# Mutations in a minibinder against Phyllobacterium DinB

The target was the damage-inducible protein DinB from Phyllobacterium, possibly a single domain of it. Its binding site comprised two strands, the turn joining them and a nearby loop.

Target sequence: MKKHFLRLAHYNQWANRQIYNAAGLLDKDDYFADRRAYFKSMHGTLNHLLAVDKLWFGRFTGDLYALPSYDVILHDNFHELQAVRAAFDDHIIAVVEAINEADIVAPFRWIMINGEPYTSTLDRCLTQIFNHQTHHRGQAHTLLSQLTGDAPALDFFFCMNDDFNESIEA

Starting binder, 64 residues: DINKEISKLLEEIIFDSPYKEIGKILYVAWLVAKVKDDKETLKIILEILKKLMKIIEEEEKEKQ

Structure prediction before any mutation:
């Protein structure tokens, strides 16, 4: 199971590079405009993705992140947001690499921001956050497609073969 | 790290004691203090948690 989640962590890093590079080419007005996406704009969508990743990976490491709201803007400057995203994707990979295989199916407890306690398994929590990433990255991809007509291909298919991780580690 | 100590005590109170509802209130208070980096409030919260843990421990002795 660890190898599976490690592939998802590397996919996340690769897909975020593609989305952020394309978003960085947008006109500022298009990037910030409320396009009626779930988190309104490209900027809102990218900030939400980062915020929820920080929340979950803080739970996994015990270095809890205090999230003020789910629609928070963490970084107003795009290039700062991009740099923080890239560094956090390296962190995600390192956290997944450090997980012991036995712990992946073990019970995992966390507390929501309203204080409500939950118990599940670590593999379900990892599945949740990687699925959440893909869900909202799809919203970002749709915005790019509508704004430019030329959104990057983000299919997980491109990460399926065994040499993908080797090519990104070189 | 004061935040790691607070988090550990809150987890025990919320998951493993009869004081879940008080623990939930203190958890939300802790998140507010943490976001603001309010070191004095963090110290107060830690002291409250330590006193609550002492009460929990004494109640467990009385059941024996």
């Amino acid at each position: 199971m660890k190898k599976h989640f490690l592939r998802l962590a590397h996919y996340n890093q690769w897909a975020n590079r593609q989305i952020y590079n394309a978003a960085g080419l947008l006109d500022k007005d298009d990037y910030f405009a409320d396009r009626r996406a779930y988190f309104k704009s490209m900027h809102g969508t990218l900030n939400h993705l980062l915020a929820v990743d920080k929340l979950w990976f803080g739970r996994f490491t015990g270095d809890l992140y205090a999230l003020p709201s789910y629609d928070v803007i963490l970084h107003d400057n795009f290039h700062e947001l991009q740099a923080v995203r890239a560094a956090f994707d390296d962190h995600i990979i390192a956290v997944v690499e450090a997980i012991n295989e036995a712990d992946i199916v073990a019970p995992f407890r966390w507390i929501m921001i309203n204080g409500e306690p939950y118990t599940s398994t670590l593999d379900r929590c990892l599945t949740q956050i990687f699925n959440h990433q893909t869900h909202h990255r799809g919203q970002a991809h749709t915005l790019l497609s509508q704004l430019t007509g030329d959104a990057p291909a983000l299919d997980f298919f491109f990460c399926m073969n065994d040499d993908f991780n080797e090519s990104i580690e070189a | 790290d004061i935040n790691k100590e607070i988090s550990k005590l809150l987890e025990e109170i919320i998951f493993d004691s009869p004081y879940k509802e008080i623990g939930k209130i203190l958890y939300v208070a802790w998140l507010v203090a943490k976001v603001k980096d309010d070191k004095e409030t963090l110290k107060i919260i830690l002291e409250i948690l330590k006193k609550l843990m002492k009460i929990i421990e004494e109640e467990e002795k009385e059941k024996q």

The strands and turn spanned target Arg109 to Thr119, and the loop ran from target Gly62 to Pro68. The binder faced them with helices 1 and 2. All structures and binding effects were computed, not measured. Each variant was compared with the parent sequence, the best design at that point, and all mutations were in the binder.

## Ser7→Leu and Trp30→Ala

Predicted affinity rose, and both mutations were kept. In helix 1, Ser7 had only grazed target Leu64, whereas leucine lay against target Gly62, Asp63 and Leu64. In helix 2, Ala30 gave up most of tryptophan's contact with that same leucine. Binder Lys4 also gained a salt bridge to target Asp63. Closer seating of helix 1 may explain the gain.

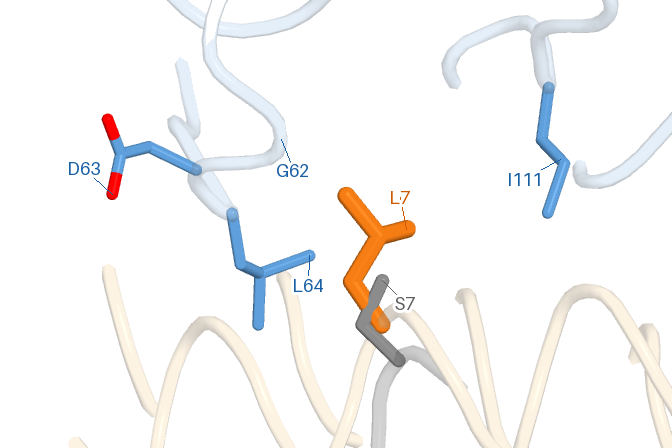
Ser7→Leu beside target Gly62, Asp63 and Leu64, with the old side chain gray, the new one orange and target residues blue. Dashes in these pictures mark polar contacts in a single prediction; the text goes by what most predictions agree on, which may be fewer bonds.

## Phe15→Leu and Lys24→Tyr

This variant was a far poorer predicted binder and could not be placed reliably on the target. Phe15, in helix 1, had covered target Arg109, Trp110, Pro117 and Tyr118, while Lys24, in helix 2, had paired with target Glu116. Losing the broad ring, the charge or both may have been responsible.

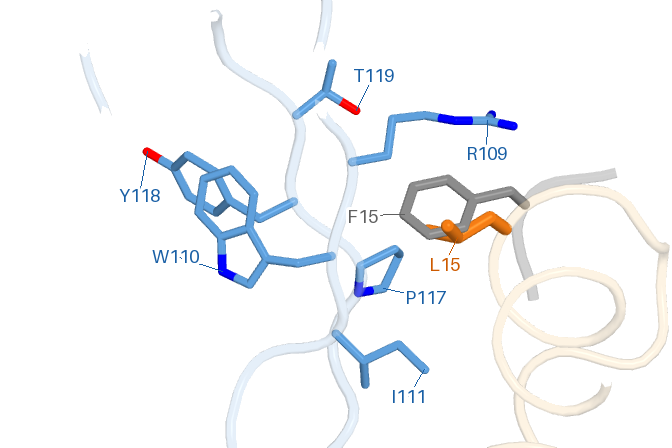
Phe15→Leu near target Arg109, Trp110, Pro117 and Tyr118.

## Leu7→Tyr, Phe15→Trp, Lys24→Glu and Val28→Ile

Together these lowered predicted affinity. Tyr7 additionally reached target Ile111, Trp15 hydrogen-bonded to the target Trp110 backbone, and Ile28 still touched target Asn114. Glu24, however, replaced a salt bridge with a negative charge beside target Glu116, a repulsion that plausibly outweighed the added contacts.

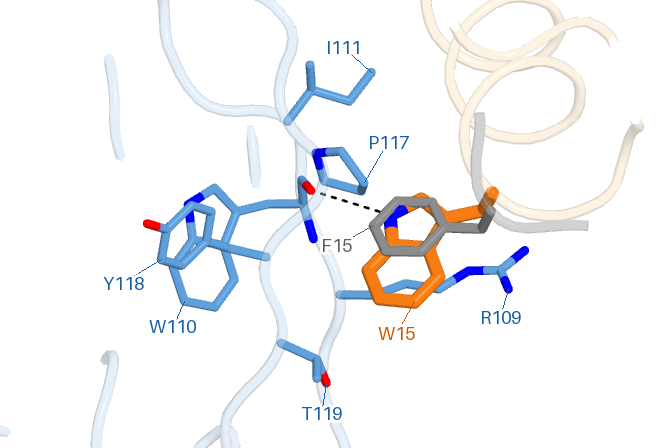
Phe15→Trp among target Arg109, Trp110 and Pro117 to Thr119.

## Asp16→Glu and Ala30→Trp

Predicted affinity fell. Glu16 preserved the salt bridge from helix 1 to target Arg109, and Trp30 again rested on target Leu64. Meanwhile, binder Leu7 lost target Gly62 and binder Lys4 lost a hydrogen bond to the target Thr61 backbone, suggesting that the bulky ring disturbed helix 1.

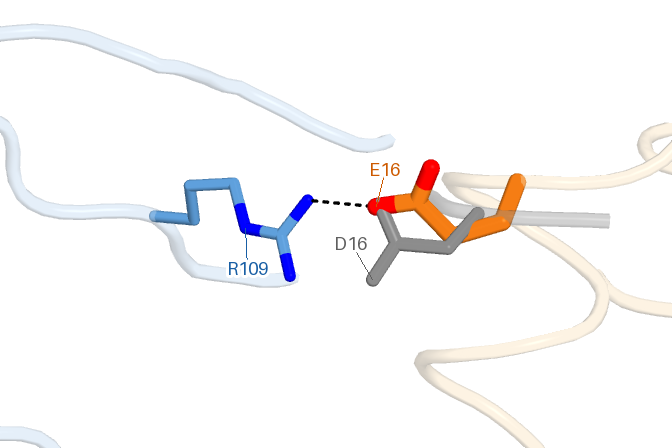
Asp16→Glu beside target Arg109.

## Glu11→Ile

This single mutation gave a better predicted binder and entered the parent sequence. Glu11, in helix 1, had made only marginal contact with target Arg109 and Ile111 in the parent sequence. Isoleucine packed against both, probably because a branched hydrocarbon suited that isoleucine and the arginine's aliphatic stem.

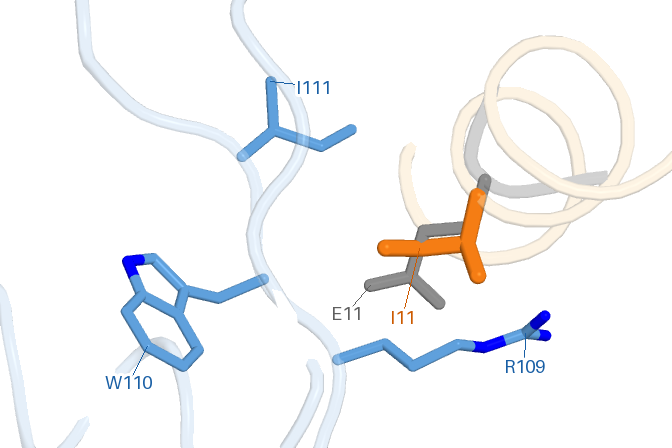
Glu11→Ile facing target Arg109, Trp110 and Ile111.

## Phe15→Tyr and Lys24→Gln

Predicted affinity was essentially unchanged, so the parent sequence stayed. Tyr15 traded some packing for hydrogen bonds to target Thr119 and the backbones of target Trp110 and Tyr118. Gln24 replaced the salt bridge with hydrogen bonds to target Glu116 and the Gly115 backbone. Because polar groups must shed water to pair, the net benefit may have been negligible.

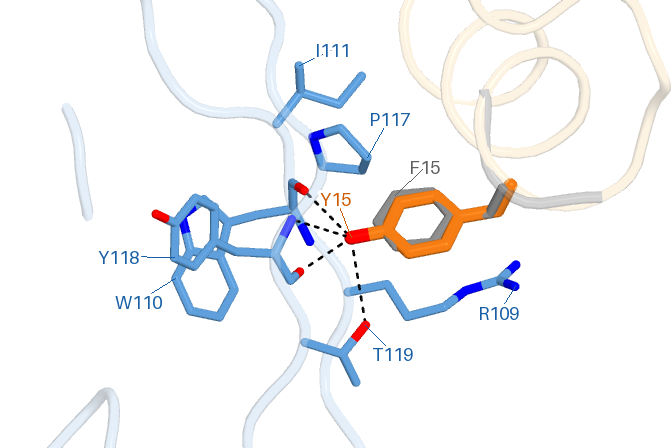
Phe15→Tyr near target Trp110, Tyr118 and Thr119.

## Phe15→Tyr, Lys24→Gln, Tyr27→Phe and Val35→Leu

With these four mutations predicted affinity rose, and all were carried forward. In helix 2, Phe27 gave up tyrosine's hydrogen bond to the target Ile111 backbone but added packing with target Leu64 and Met112. Leu35, like valine, touched target Ala66 and Pro68. Since the first two mutations had been neutral as a pair, the gain probably required better nonpolar fit at position 27, 35 or both.

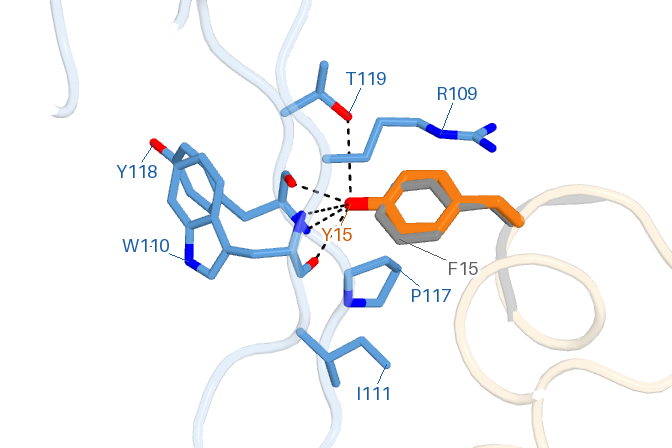
Phe15→Tyr with target Arg109, Trp110 and Pro117 to Thr119.

## Leu7→Gln, Tyr15→Phe, Val28→Asn and Lys39→Ile

Predicted affinity stayed about level, and none was adopted. Gln7 retained only target Gly62, Phe15 lost tyrosine's hydrogen bonds, and neither Asn28 nor Ile39, in helix 3, made lasting contact. A new salt bridge between binder Lys20 and target Glu116 may have offset the losses.

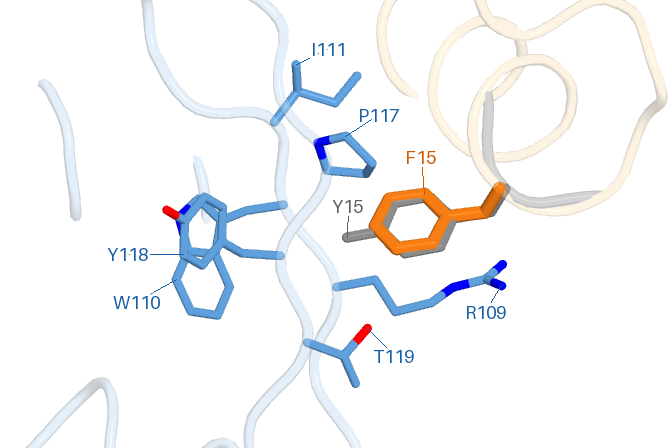
Tyr15→Phe near target Trp110, Tyr118 and Thr119.

## Leu7→Lys, Gln24→Glu, Phe27→Trp and Ala30→Ser

Predicted affinity fell sharply, and no dependable bound arrangement emerged. Possible causes included a charge where Leu7 had packed against the loop, an acid near target Glu116, and an oversized ring where Phe27 had fitted against target Leu64 and Ile111.

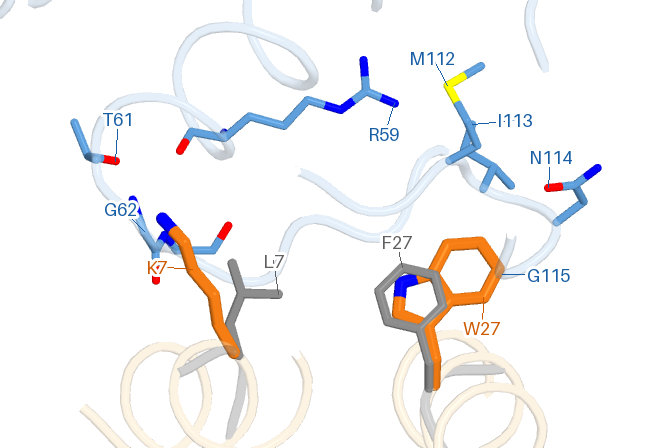
Phe27→Trp and Leu7→Lys, overlaid on the parent sequence's pose, near target Thr61 to Asp63 and Met112 to Gly115.

## Asp1→Ser

This mutation made little difference to predicted affinity and was not kept. Serine removed a like charge near target Asp63, but repulsion at the presumably mobile binder terminus may have cost little.

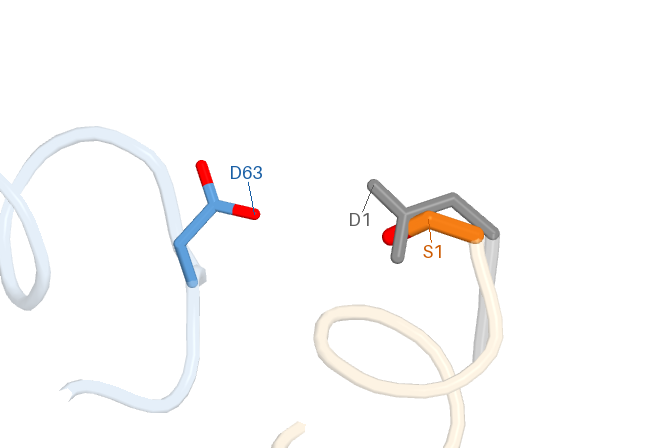
Asp1→Ser beside target Asp63.

## Leu10→Ile and Leu35→Ser

The pair produced a poorer predicted binder. Either residue at position 10 only brushed target Ile111. The likelier cause was small, polar Ser35, which lost leucine's contact with target Pro68 and scarcely reached target Ala66.

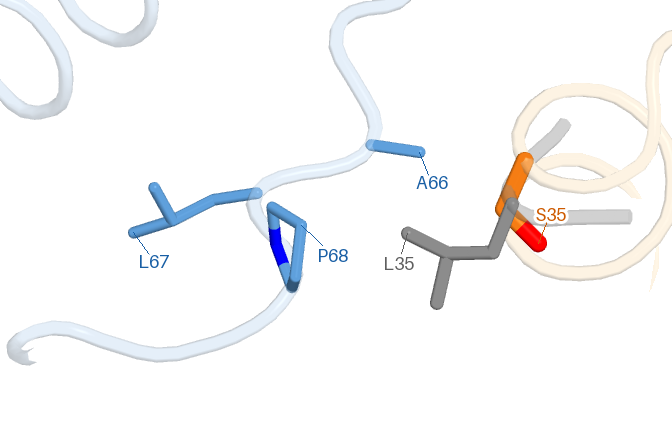
Leu35→Ser near target Ala66, Leu67 and Pro68.

## Ile11→Gln and Ala30→Gly

These mutations reduced predicted affinity. Gln11 kept target Ile111 but lost target Arg109 and Trp110, and binder Tyr15 no longer bonded to target Thr119. Gly30 remained marginal to the interface, although glycine may also have loosened helix 2.

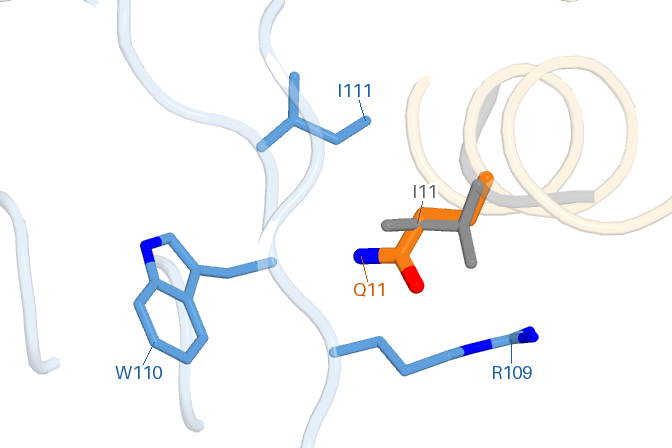
Ile11→Gln facing target Arg109, Trp110 and Ile111.

## Leu31→Gln and Leu35→Val

Predicted affinity held steady, and the parent sequence was retained. In helix 2, Gln31 exchanged packing against target Leu64 and Ile113 for a hydrogen bond to the latter's backbone. Val35 kept only target Pro68. New contacts from binder Asn3 and Ile6 to target Leu64 may have compensated.

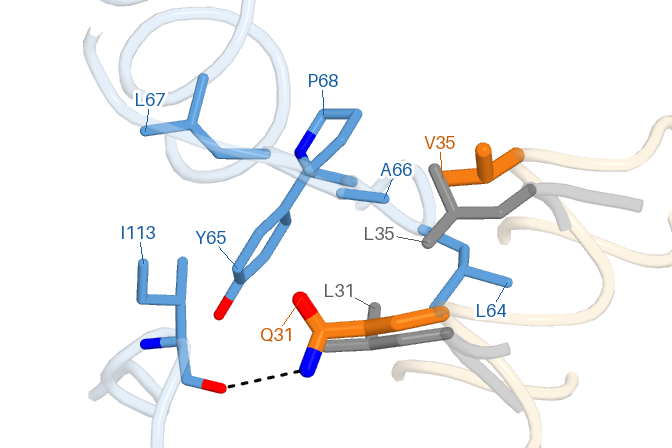
Leu31→Gln and Leu35→Val near target Leu64, Ala66, Pro68 and Ile113.

## Gln24→Glu and Leu31→Ala

The result was a poorer predicted binder. Glu24 lost the hydrogen bond to the target Gly115 backbone and brought an acid toward target Glu116. Ala31 no longer reached target Leu64 or Ile113 and, unlike glutamine, offered no hydrogen bond in return. Either change could have contributed.

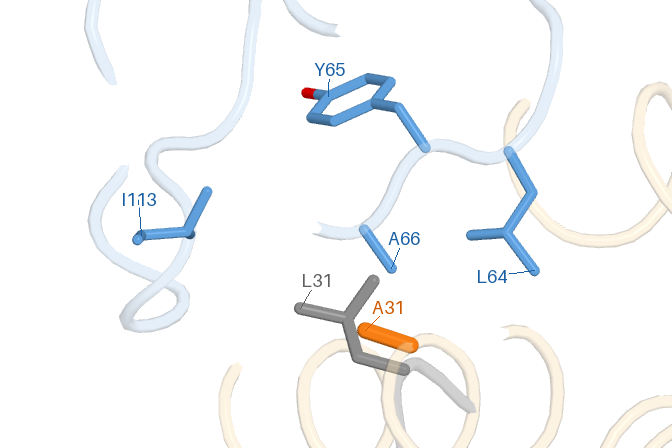
Leu31→Ala near target Leu64, Ala66 and Ile113.

## Val28→Phe and Glu62→Lys

Predicted affinity rose, and this variant became the parent sequence. Val28, in helix 2, had hardly reached the turn, whereas phenylalanine lay across target Asn114 and Gly115. Target Glu116 also gained a salt bridge from binder Lys20 and a hydrogen bond from binder Gln24. Binder position 62, in helix 3, had no stable contact before or after, making the ring the likelier contributor.

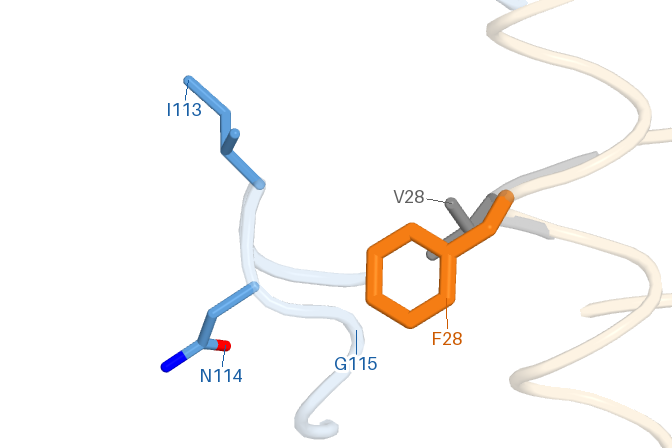
Val28→Phe beside target Ile113, Asn114 and Gly115.

## Asn3→Ile and Ile14→Gln

A large fall in predicted affinity followed, with the binder's placement left uncertain. In helix 1, Asn3 had only skimmed the loop, but Ile14 had bridged target Ile111 and Pro117. A polar amide probably suited that nonpolar patch badly, although it was not tested alone.

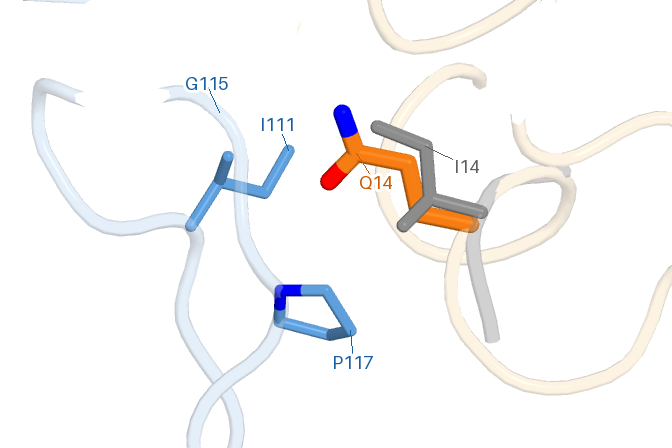
Ile14→Gln, overlaid on the parent sequence's pose, near target Ile111, Gly115 and Pro117.

## Tyr15→Phe and Lys20→Asn

This variant had lower predicted affinity. Phe15 still covered the strands but lacked tyrosine's hydrogen bonds. In helix 2, the short, neutral Asn20 lost both lysine's salt bridge to target Glu116 and its packing against target Pro117.

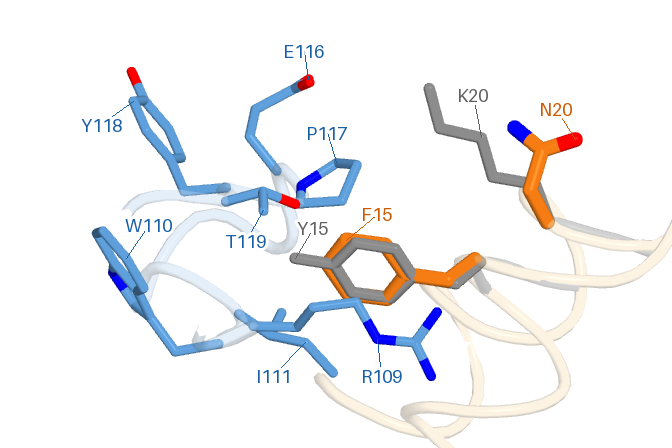
Tyr15→Phe and Lys20→Asn near target Trp110 and Glu116 to Thr119.

## Lys20→His

This mutation alone made predicted affinity fall. Histidine held neither target Glu116 nor Pro117, and binder Gln24 lost its hydrogen bond to that glutamate. The site apparently favored lysine's flexible reach and positive charge over a shorter, mostly neutral ring.

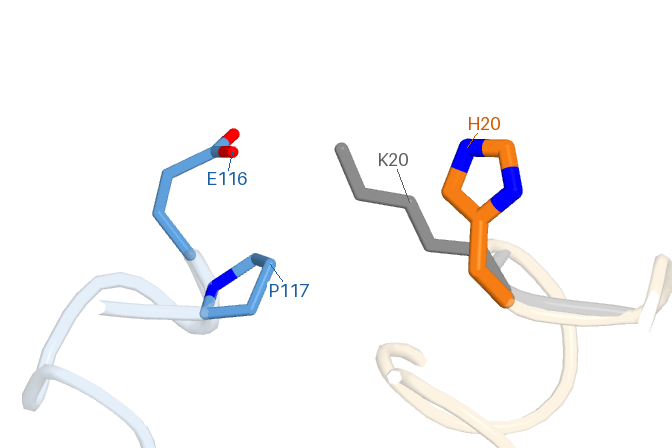
Lys20→His beside target Glu116 and Pro117.

## Lys4→Phe, Tyr15→Phe, Lys20→Arg and Lys34→Gln

The combination was a much poorer predicted binder. Phe4 touched target Gly62 but lost lysine's bonds to target Thr61 and Asp63, and Phe15 lost the hydroxyl's hydrogen bonds. Arg20, although positive, touched target Pro117 without pairing with target Glu116. Gln34 preserved the hydrogen bond to the target Leu64 backbone. The accumulated polar losses probably explained the decline.

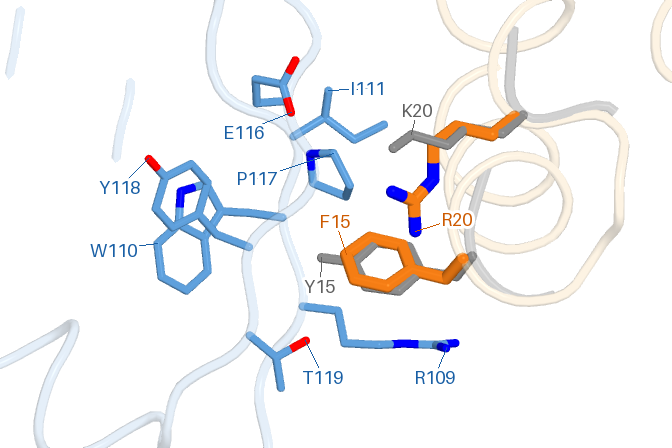
Tyr15→Phe and Lys20→Arg near target Trp110 and Glu116 to Thr119.

## The final design and the target's preferences

The best design carried Ser7→Leu, Glu11→Ile, Phe15→Tyr, Lys24→Gln, Tyr27→Phe, Val28→Phe, Trp30→Ala, Val35→Leu and Glu62→Lys. It was a far better predicted binder than the starting design, with a confidently modelled interface.

Final sequence: DINKEILKLLIEIIYDSPYKEIGQILFFAALVAKLKDDKETLKIILEILKKLMKIIEEEEKKKQ

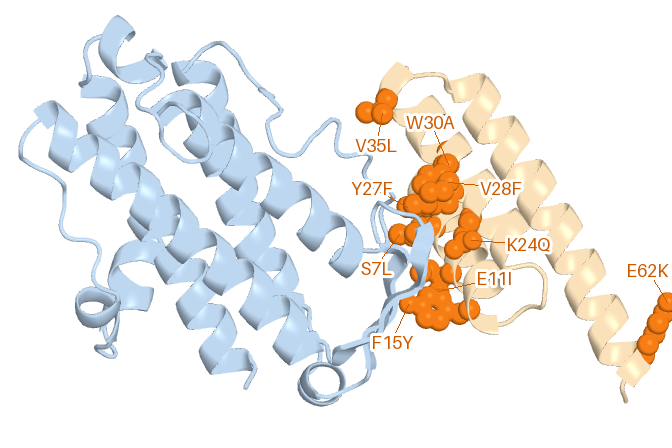
The final complex, with the target pale blue, the binder pale orange and side chains differing from the start as orange spheres.

The predictions favored nonpolar coverage of the site: binder Ile11, Ile14 and Phe27 around target Ile111, an aromatic residue at binder position 15 across the strands, and binder Phe28 over the turn. Tyrosine at 15 added hydrogen bonds, but no advantage over phenylalanine was isolated. Along the target loop, the preferred binder residues were Leu7, Leu35 and a small alanine at 30, while Gln31 with Val35 was tolerated.

Around this core, the predictions favored binder Lys4 beside target Asp63, and binder Lys20 with a neutral Gln24 beside target Glu116. Single mutations supported Ile11 and Lys20 most directly, whereas the other preferences were inferred from combinations. On that evidence, the changes to avoid in the binder were an acid at 24, polar residues at 11 or 14, very small side chains at 31 or 35, tryptophan or glycine at 30, and replacement of Lys20.